# Shaping a nanobody against a HicB family antitoxin

The target was a HicB family antitoxin from a type II toxin-antitoxin system of Bdellovibrionota, possibly a single domain of the full protein. Its site comprised a short loop, a strand and a helix bearing acidic and aromatic side chains.

Target sequence: MKYKGFIGKVEYDESGKVFHGEVLGVADTITFQGQSVKELEKAFKDSVDDYLEFCKQEGLEPQKSVSGETRLRMGEERHIKVALISEQEGKSMNEWLIEAIDQKIKQNAG

Starting nanobody (VHH): DVQLQESGGGLVQAGGSLRLSCAASGSMDEKYRYGWWRQAPGKEREFVARISLNLIIILADSVKGRFTISIDSAENTLALQMNRLKPEDTAVYYCFAILTTRYWGQGTQVTVSS

All structures and outcomes below were computed, and none came from a binding measurement. Residues are numbered sequentially along each chain, not by an antibody scheme. Every change was made in the binder, and each trial was compared with the current lead, the best design up to that point.

## The target's strand and acidic side chains

Trial 1 made p.Ile57Thr in CDR2, where the isoleucine's backbone hydrogen-bonded to that of target Thr31. Computed binding stayed about level. Threonine kept the bond, and binder Ile58 gained contact with target Ile30. A link between backbones probably depended little on the side chain.

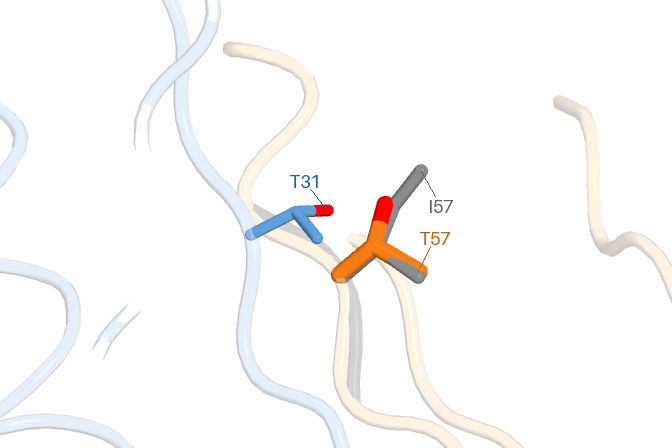
The p.Ile57Thr change beside target Thr31, with the old side chain gray, the new one orange and the target blue. Throughout, dashed lines are the polar contacts of just the one model drawn; only those that persist from model to model count as bonds in the text.

In trial 2, p.Arg33Val replaced a CDR1 arginine that lay against target Asp50 and formed a salt bridge with it. The variant was predicted to bind worse. It could not be placed reliably, but a short, uncharged valine presumably offered the aspartate no substitute partner.

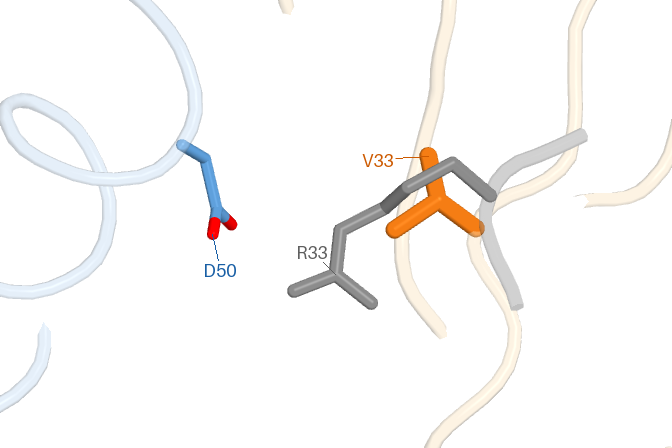
The p.Arg33Val change with target Asp50.

Trial 3 introduced p.Arg102Asn in CDR3, at a salt bridge to target Glu58. Computed binding went down. Asparagine made no lasting contact, although binder Leu59 now touched target Thr29. Losing the charge pair was the likely cost.

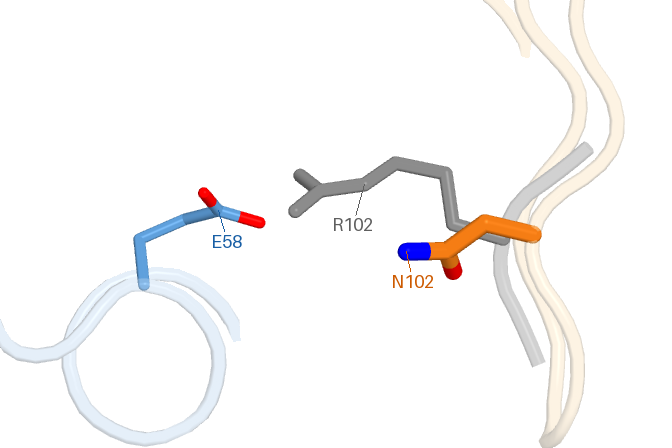
The p.Arg102Asn change with target Glu58.

Trial 4, p.Leu55Tyr, altered a CDR2 leucine resting on target Gln33. Predicted affinity was essentially unchanged. Tyrosine rested on the same glutamine, suggesting that there was room for a ring but little to gain from it. The starting design remained the current lead.

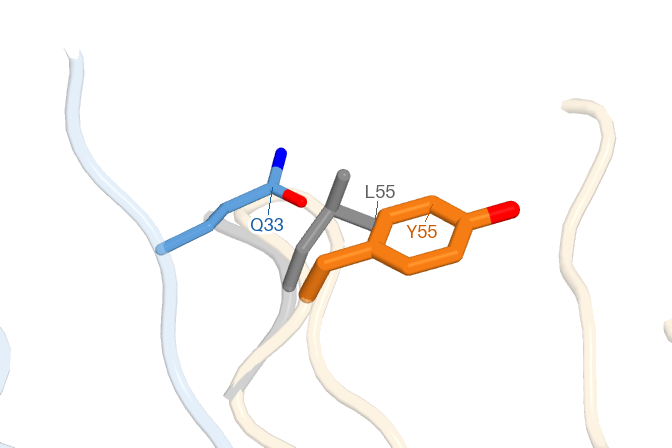
The p.Leu55Tyr change beside target Gln33.

## The face of the target's helix

Trial 5 made p.Ile58Met in CDR2, where isoleucine sat against target Tyr51 and Phe54. This design was predicted to bind more tightly and became the current lead. Methionine touched the same rings, so its partners did not explain the gain; its longer, flexible chain may have fitted them more closely.

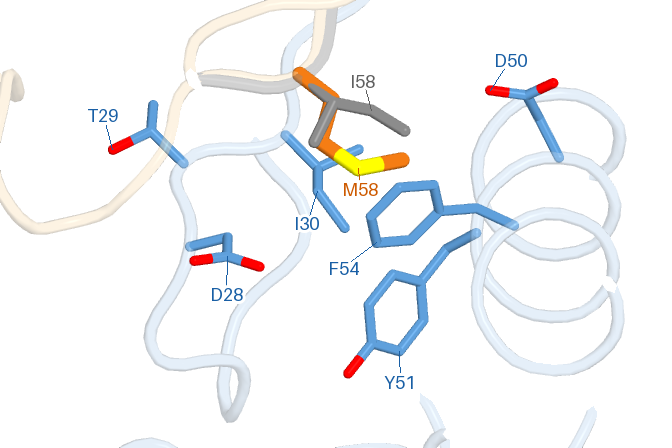
The p.Ile58Met change among target Asp28, Ile30, Tyr51 and Phe54.

Trial 6 combined p.Arg33Met, p.Ile56Ala and p.Ile57Leu. The old residues had supplied, respectively, a salt bridge to target Asp50, packing against target Asp46 and Ser47, and the backbone bond to target Thr31. Computed binding fell steeply. No dependable arrangement emerged. Lost charge and lost packing were both plausible causes, but their shares could not be separated.

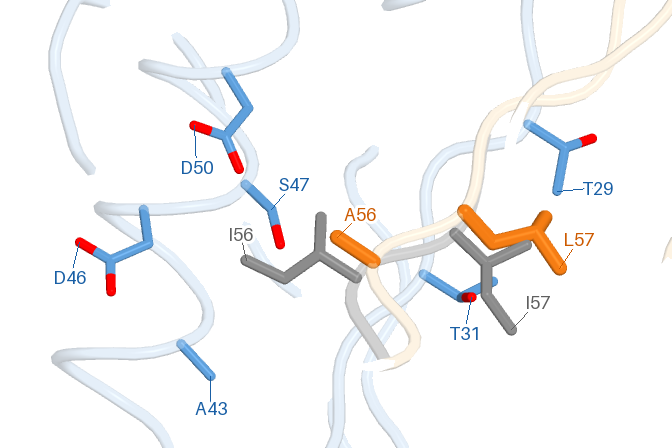
The p.Ile56Ala and p.Ile57Leu changes near target Thr31, Asp46, Ser47 and Asp50.

Trial 7 tested p.Ile56Lys alone, at the CDR2 contact with target Asp46 and Ser47. The change was expected to reduce affinity. Lysine kept those neighbors, but binder Arg33 no longer packed against target Asp50. Binder Arg50 traded its salt bridge with that aspartate for a hydrogen bond to its backbone, and lost a hydrogen bond to target Gln57. Although the surface was acidic, an added positive charge apparently disturbed the existing pairs.

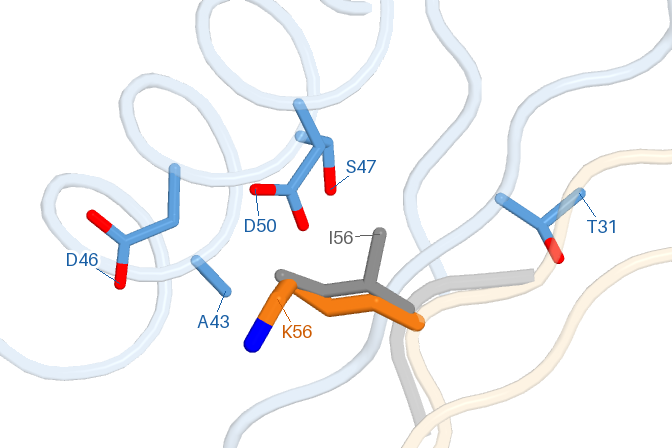
The p.Ile56Lys change near target Ala43, Asp46, Ser47 and Asp50.

## The periphery and the strand edge

In trial 8, p.Asp29Ser changed a CDR1 residue that had no persistent contact with the target. The variant was predicted to bind about as well as the current lead and was not kept. Serine found no partner either, which probably explained the indifference.

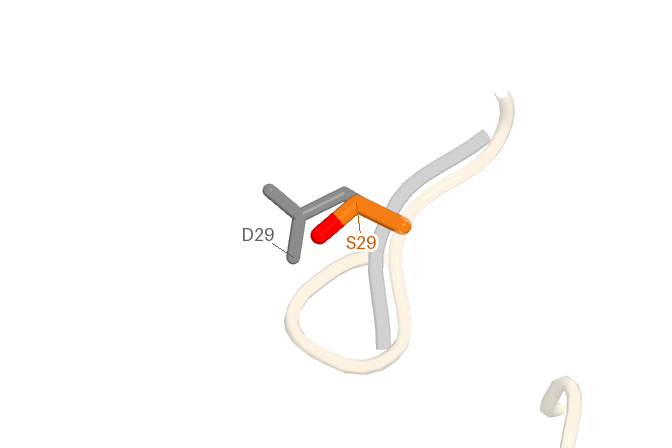
The p.Asp29Ser change, with no target residue near enough to draw.

Trial 9 made p.Leu59Arg in CDR2, where the binder's backbone paired with that of target Thr29. Computed binding dropped. The pairing survived, but binder Asp61 lost its contact with target Ala27 and its backbone hydrogen bond to target Asp28. The long, charged side chain may have unsettled the neighboring hold on the target's loop.

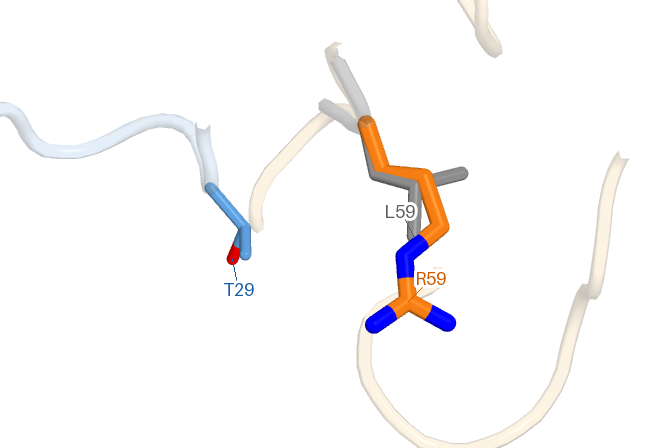
The p.Leu59Arg change beside target Thr29.

Trial 10, p.Leu55Glu, returned to the leucine lying on target Gln33. The design was predicted to bind more weakly. Glutamate only grazed target Thr31, Phe32 and Gln33. Leucine and tyrosine both offered broad nonpolar surfaces, which probably suited this spot better than a water-seeking carboxylate.

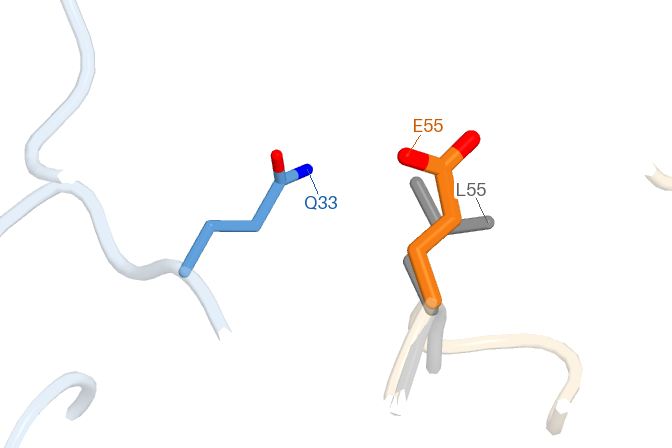
The p.Leu55Glu change beside target Gln33.

## Between the target's strand and helix

Trial 11 joined p.Ile56Tyr, p.Ile57Thr and p.Leu59Ser. Binder Ile56 had touched target Asp46 and Ser47, while the other two residues made backbone bonds to target Thr31 and Thr29. The combination was predicted to bind far worse.

Yet the backbone bonds held, and binder Thr57 added a hydrogen bond to target Thr31. The tyrosine kept the old contacts, reached target Phe32 and Ala43, and hydrogen-bonded to target Asp46. Elsewhere, new packing appeared on target Phe54 and Leu60, while binder Arg50 lost its bond to target Gln57. These contacts did not account for so large a loss, a reminder that a busier interface need not be a better one.

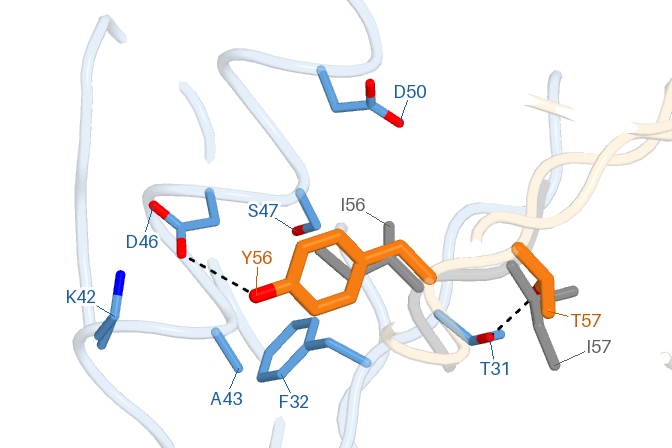
The p.Ile56Tyr and p.Ile57Thr changes among target Thr31, Phe32, Ala43, Asp46 and Ser47.

Trial 12 joined p.Ile56Leu, p.Met58Trp and p.Leu59His. The old residues had met target Asp46 and Ser47, target Tyr51 and Phe54, and the backbone of target Thr29, respectively. Computed binding went up, and all three changes passed into the current lead.

Leucine lay against target Ala43 and Asp46, and histidine preserved the backbone bond. Tryptophan retained the aromatic partners, extended to target Ile30 and Asp28, and hydrogen-bonded to the latter. In the framework, binder Trp37 gained contact with target Phe54, and binder Lys64 bonded to the backbone of target Ala27. Binder Arg50 exchanged its bond to target Gln57 for one to the backbone of target Asp50, where binder Arg33 lost packing but kept its salt bridge. The indole, a broad ring with a hydrogen-bond donor, plausibly helped, though this trial could credit no single change.

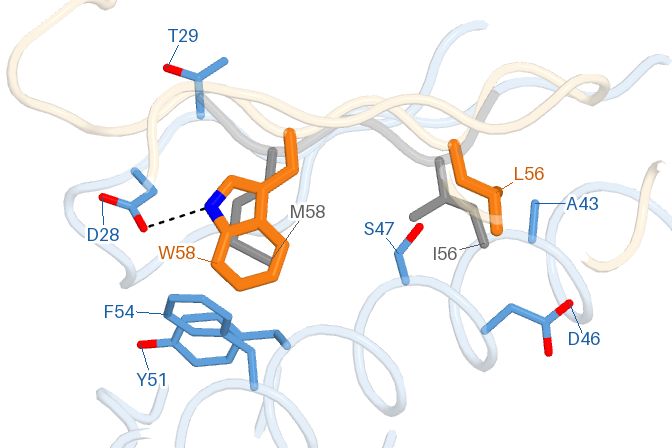
The p.Met58Trp and p.Ile56Leu changes among target Asp28, Ala43, Asp46, Tyr51 and Phe54.

Trial 13 applied p.Leu56Phe to the leucine now touching target Ala43 and Asp46. The change was expected to reduce affinity sharply. No trustworthy binding geometry was found, so the cause was uncertain; a rigid ring may have been too bulky beside the helix.

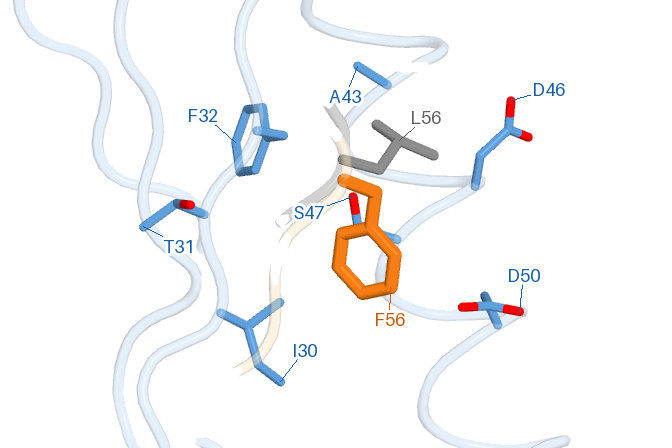
The p.Leu56Phe change near target Phe32, Ala43, Asp46 and Ser47.

## Along the target's helix

In trial 14, p.Arg33His replaced the CDR1 arginine paired with target Asp50. The variant was predicted to bind much more weakly. Its placement was unresolved. Histidine is shorter than arginine and mostly neutral, so, like valine, it probably could not sustain the salt bridge.

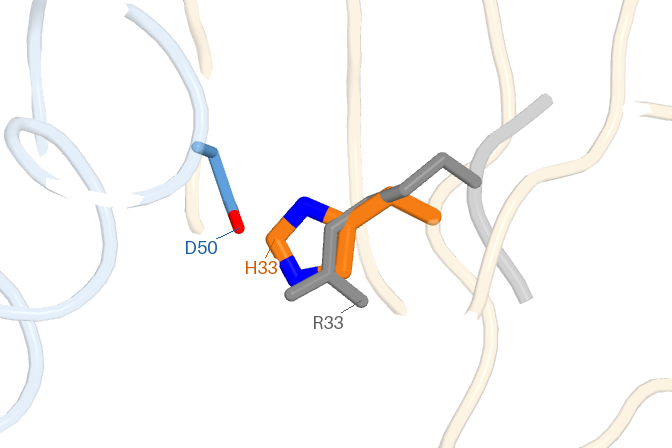
The p.Arg33His change with target Asp50.

Trial 15 made p.Arg102Tyr. In the current lead, this CDR3 arginine only brushed target Gln57 and no longer bridged to target Glu58. The change was expected to enhance affinity and was carried forward. Tyrosine had no stable target contact, leaving the gain unexplained. The contrast with trial 3 may have reflected context, since there the arginine had a salt bridge to lose.

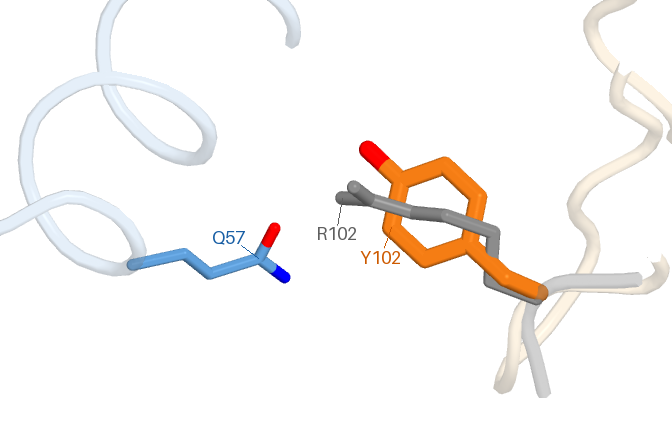
The p.Arg102Tyr change with target Gln57.

Trial 16 introduced p.Leu56Tyr at the contact with target Ala43 and Asp46. Computed binding went down a long way. Tyrosine lost that packing and merely skimmed target Thr31, Phe32 and Ser47. Together with the phenylalanine result, this suggested that an aromatic ring fitted poorly where a branched aliphatic chain sat well.

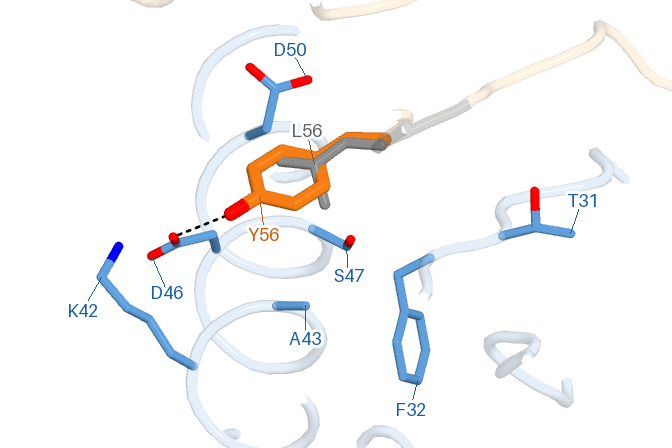
The p.Leu56Tyr change near target Thr31, Phe32, Ala43, Asp46 and Ser47.

## Around the target's aromatic patch

Trial 17, p.Trp58Ile, restored the starting residue where tryptophan spanned target Asp28, Ile30, Tyr51 and Phe54. The design was predicted to bind worse. Isoleucine held the hydrophobic partners but lost both the packing and the hydrogen bond at target Asp28. Binder Trp37 and Leu56 also parted from target Phe54 and Ala43, respectively, although binder Arg33 and Arg50 regained some contacts. This single change supported a contribution from tryptophan itself, probably through its reach from helix to loop.

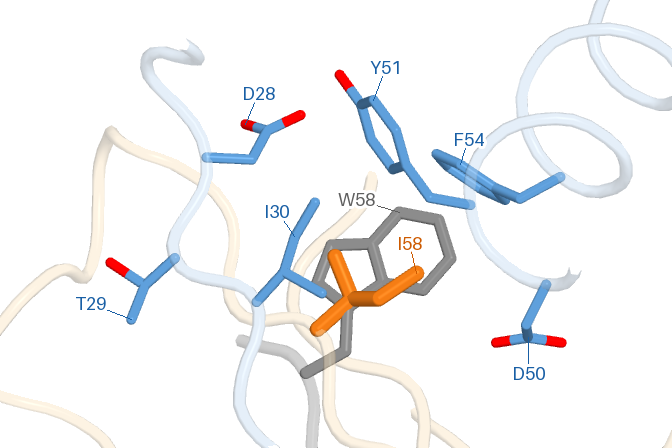
The p.Trp58Ile change among target Asp28, Ile30, Tyr51 and Phe54.

Trial 18 combined p.Arg33Tyr, p.Leu55Ile and p.Trp58Phe. The arginine had paired with target Asp50, the leucine had touched target Gln33, and the tryptophan had linked target Asp28 to the aromatic patch. Predicted affinity fell greatly. The variant's contacts could not be assigned with confidence. Removing the arginine fitted earlier losses, and phenylalanine lacks the indole's donor, but none of the changes was isolated.

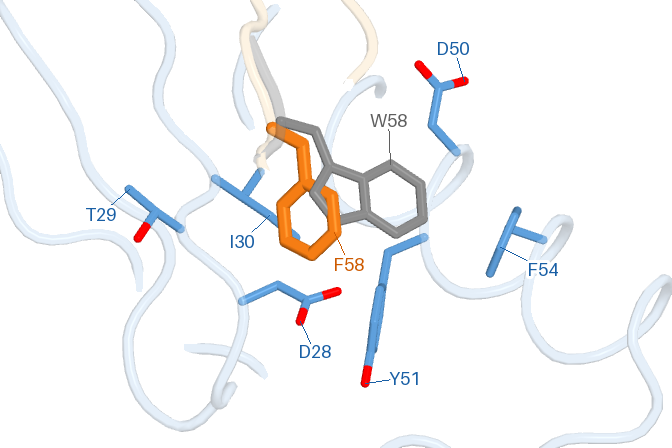
The p.Trp58Phe change, laid onto the earlier design's pose, near target Asp28, Ile30, Tyr51 and Phe54.

Trial 19 made p.Arg50Phe, replacing the CDR2 arginine that also formed a salt bridge with target Asp50. The variant was predicted to bind far more weakly. Its position on the target was uncertain. A ring might have suited nearby target Phe54, but presumably could not make up for the missing charge pair.

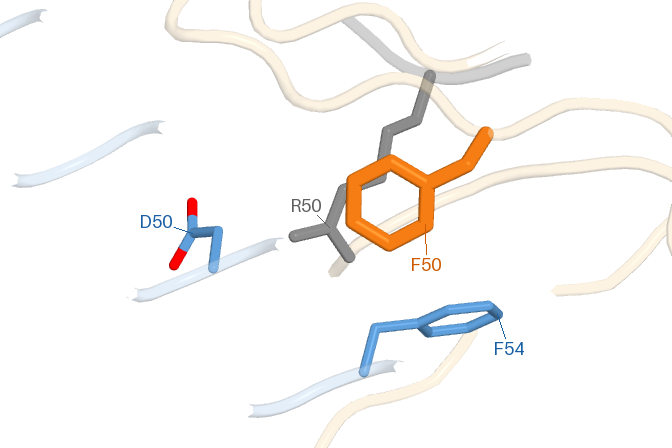
The p.Arg50Phe change with target Asp50 and Phe54.

## The interface as a whole

The best design was the one from trial 15, which was predicted to bind far better than the starting nanobody. It differed from the start by p.Ile56Leu, p.Ile58Trp, p.Leu59His and p.Arg102Tyr, and its interface was modelled with confidence.

Final sequence: DVQLQESGGGLVQAGGSLRLSCAASGSMDEKYRYGWWRQAPGKEREFVARISLNLLIWHADSVKGRFTISIDSAENTLALQMNRLKPEDTAVYYCFAILTTYYWGQGTQVTVSS

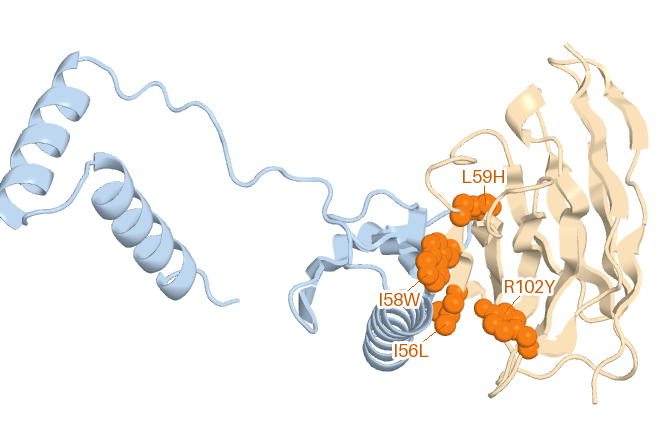
The final complex, with the target pale blue, the binder pale orange and side chains that differ from the start as orange spheres.

The predictions favored arginines at binder positions 33 and 50, both paired with target Asp50; every variant lacking either fared worse. At binder position 58, methionine and tryptophan each outperformed isoleucine, with tryptophan covering the aromatic patch while bonding to target Asp28. Binder position 56 suited leucine or isoleucine, and position 55 a side chain able to lie on target Gln33, such as leucine or tyrosine.

Binder positions 57 and 59 held the target's strand through their backbones, with isoleucine or threonine tolerated at the former, and leucine or histidine found in leads at the latter. Framework residues Trp37, Arg45 and Phe47 engaged the helix around target Phe54 and Glu58, while binder Asp61 met the loop. Tyrosine was favored at binder position 102, for no evident structural reason.

Besides removing the arginines at target Asp50, the choices to avoid for predicted affinity were aromatic rings or lysine at binder position 56, glutamate at 55, arginine at 59, and asparagine at 102 where it displaced a salt bridge.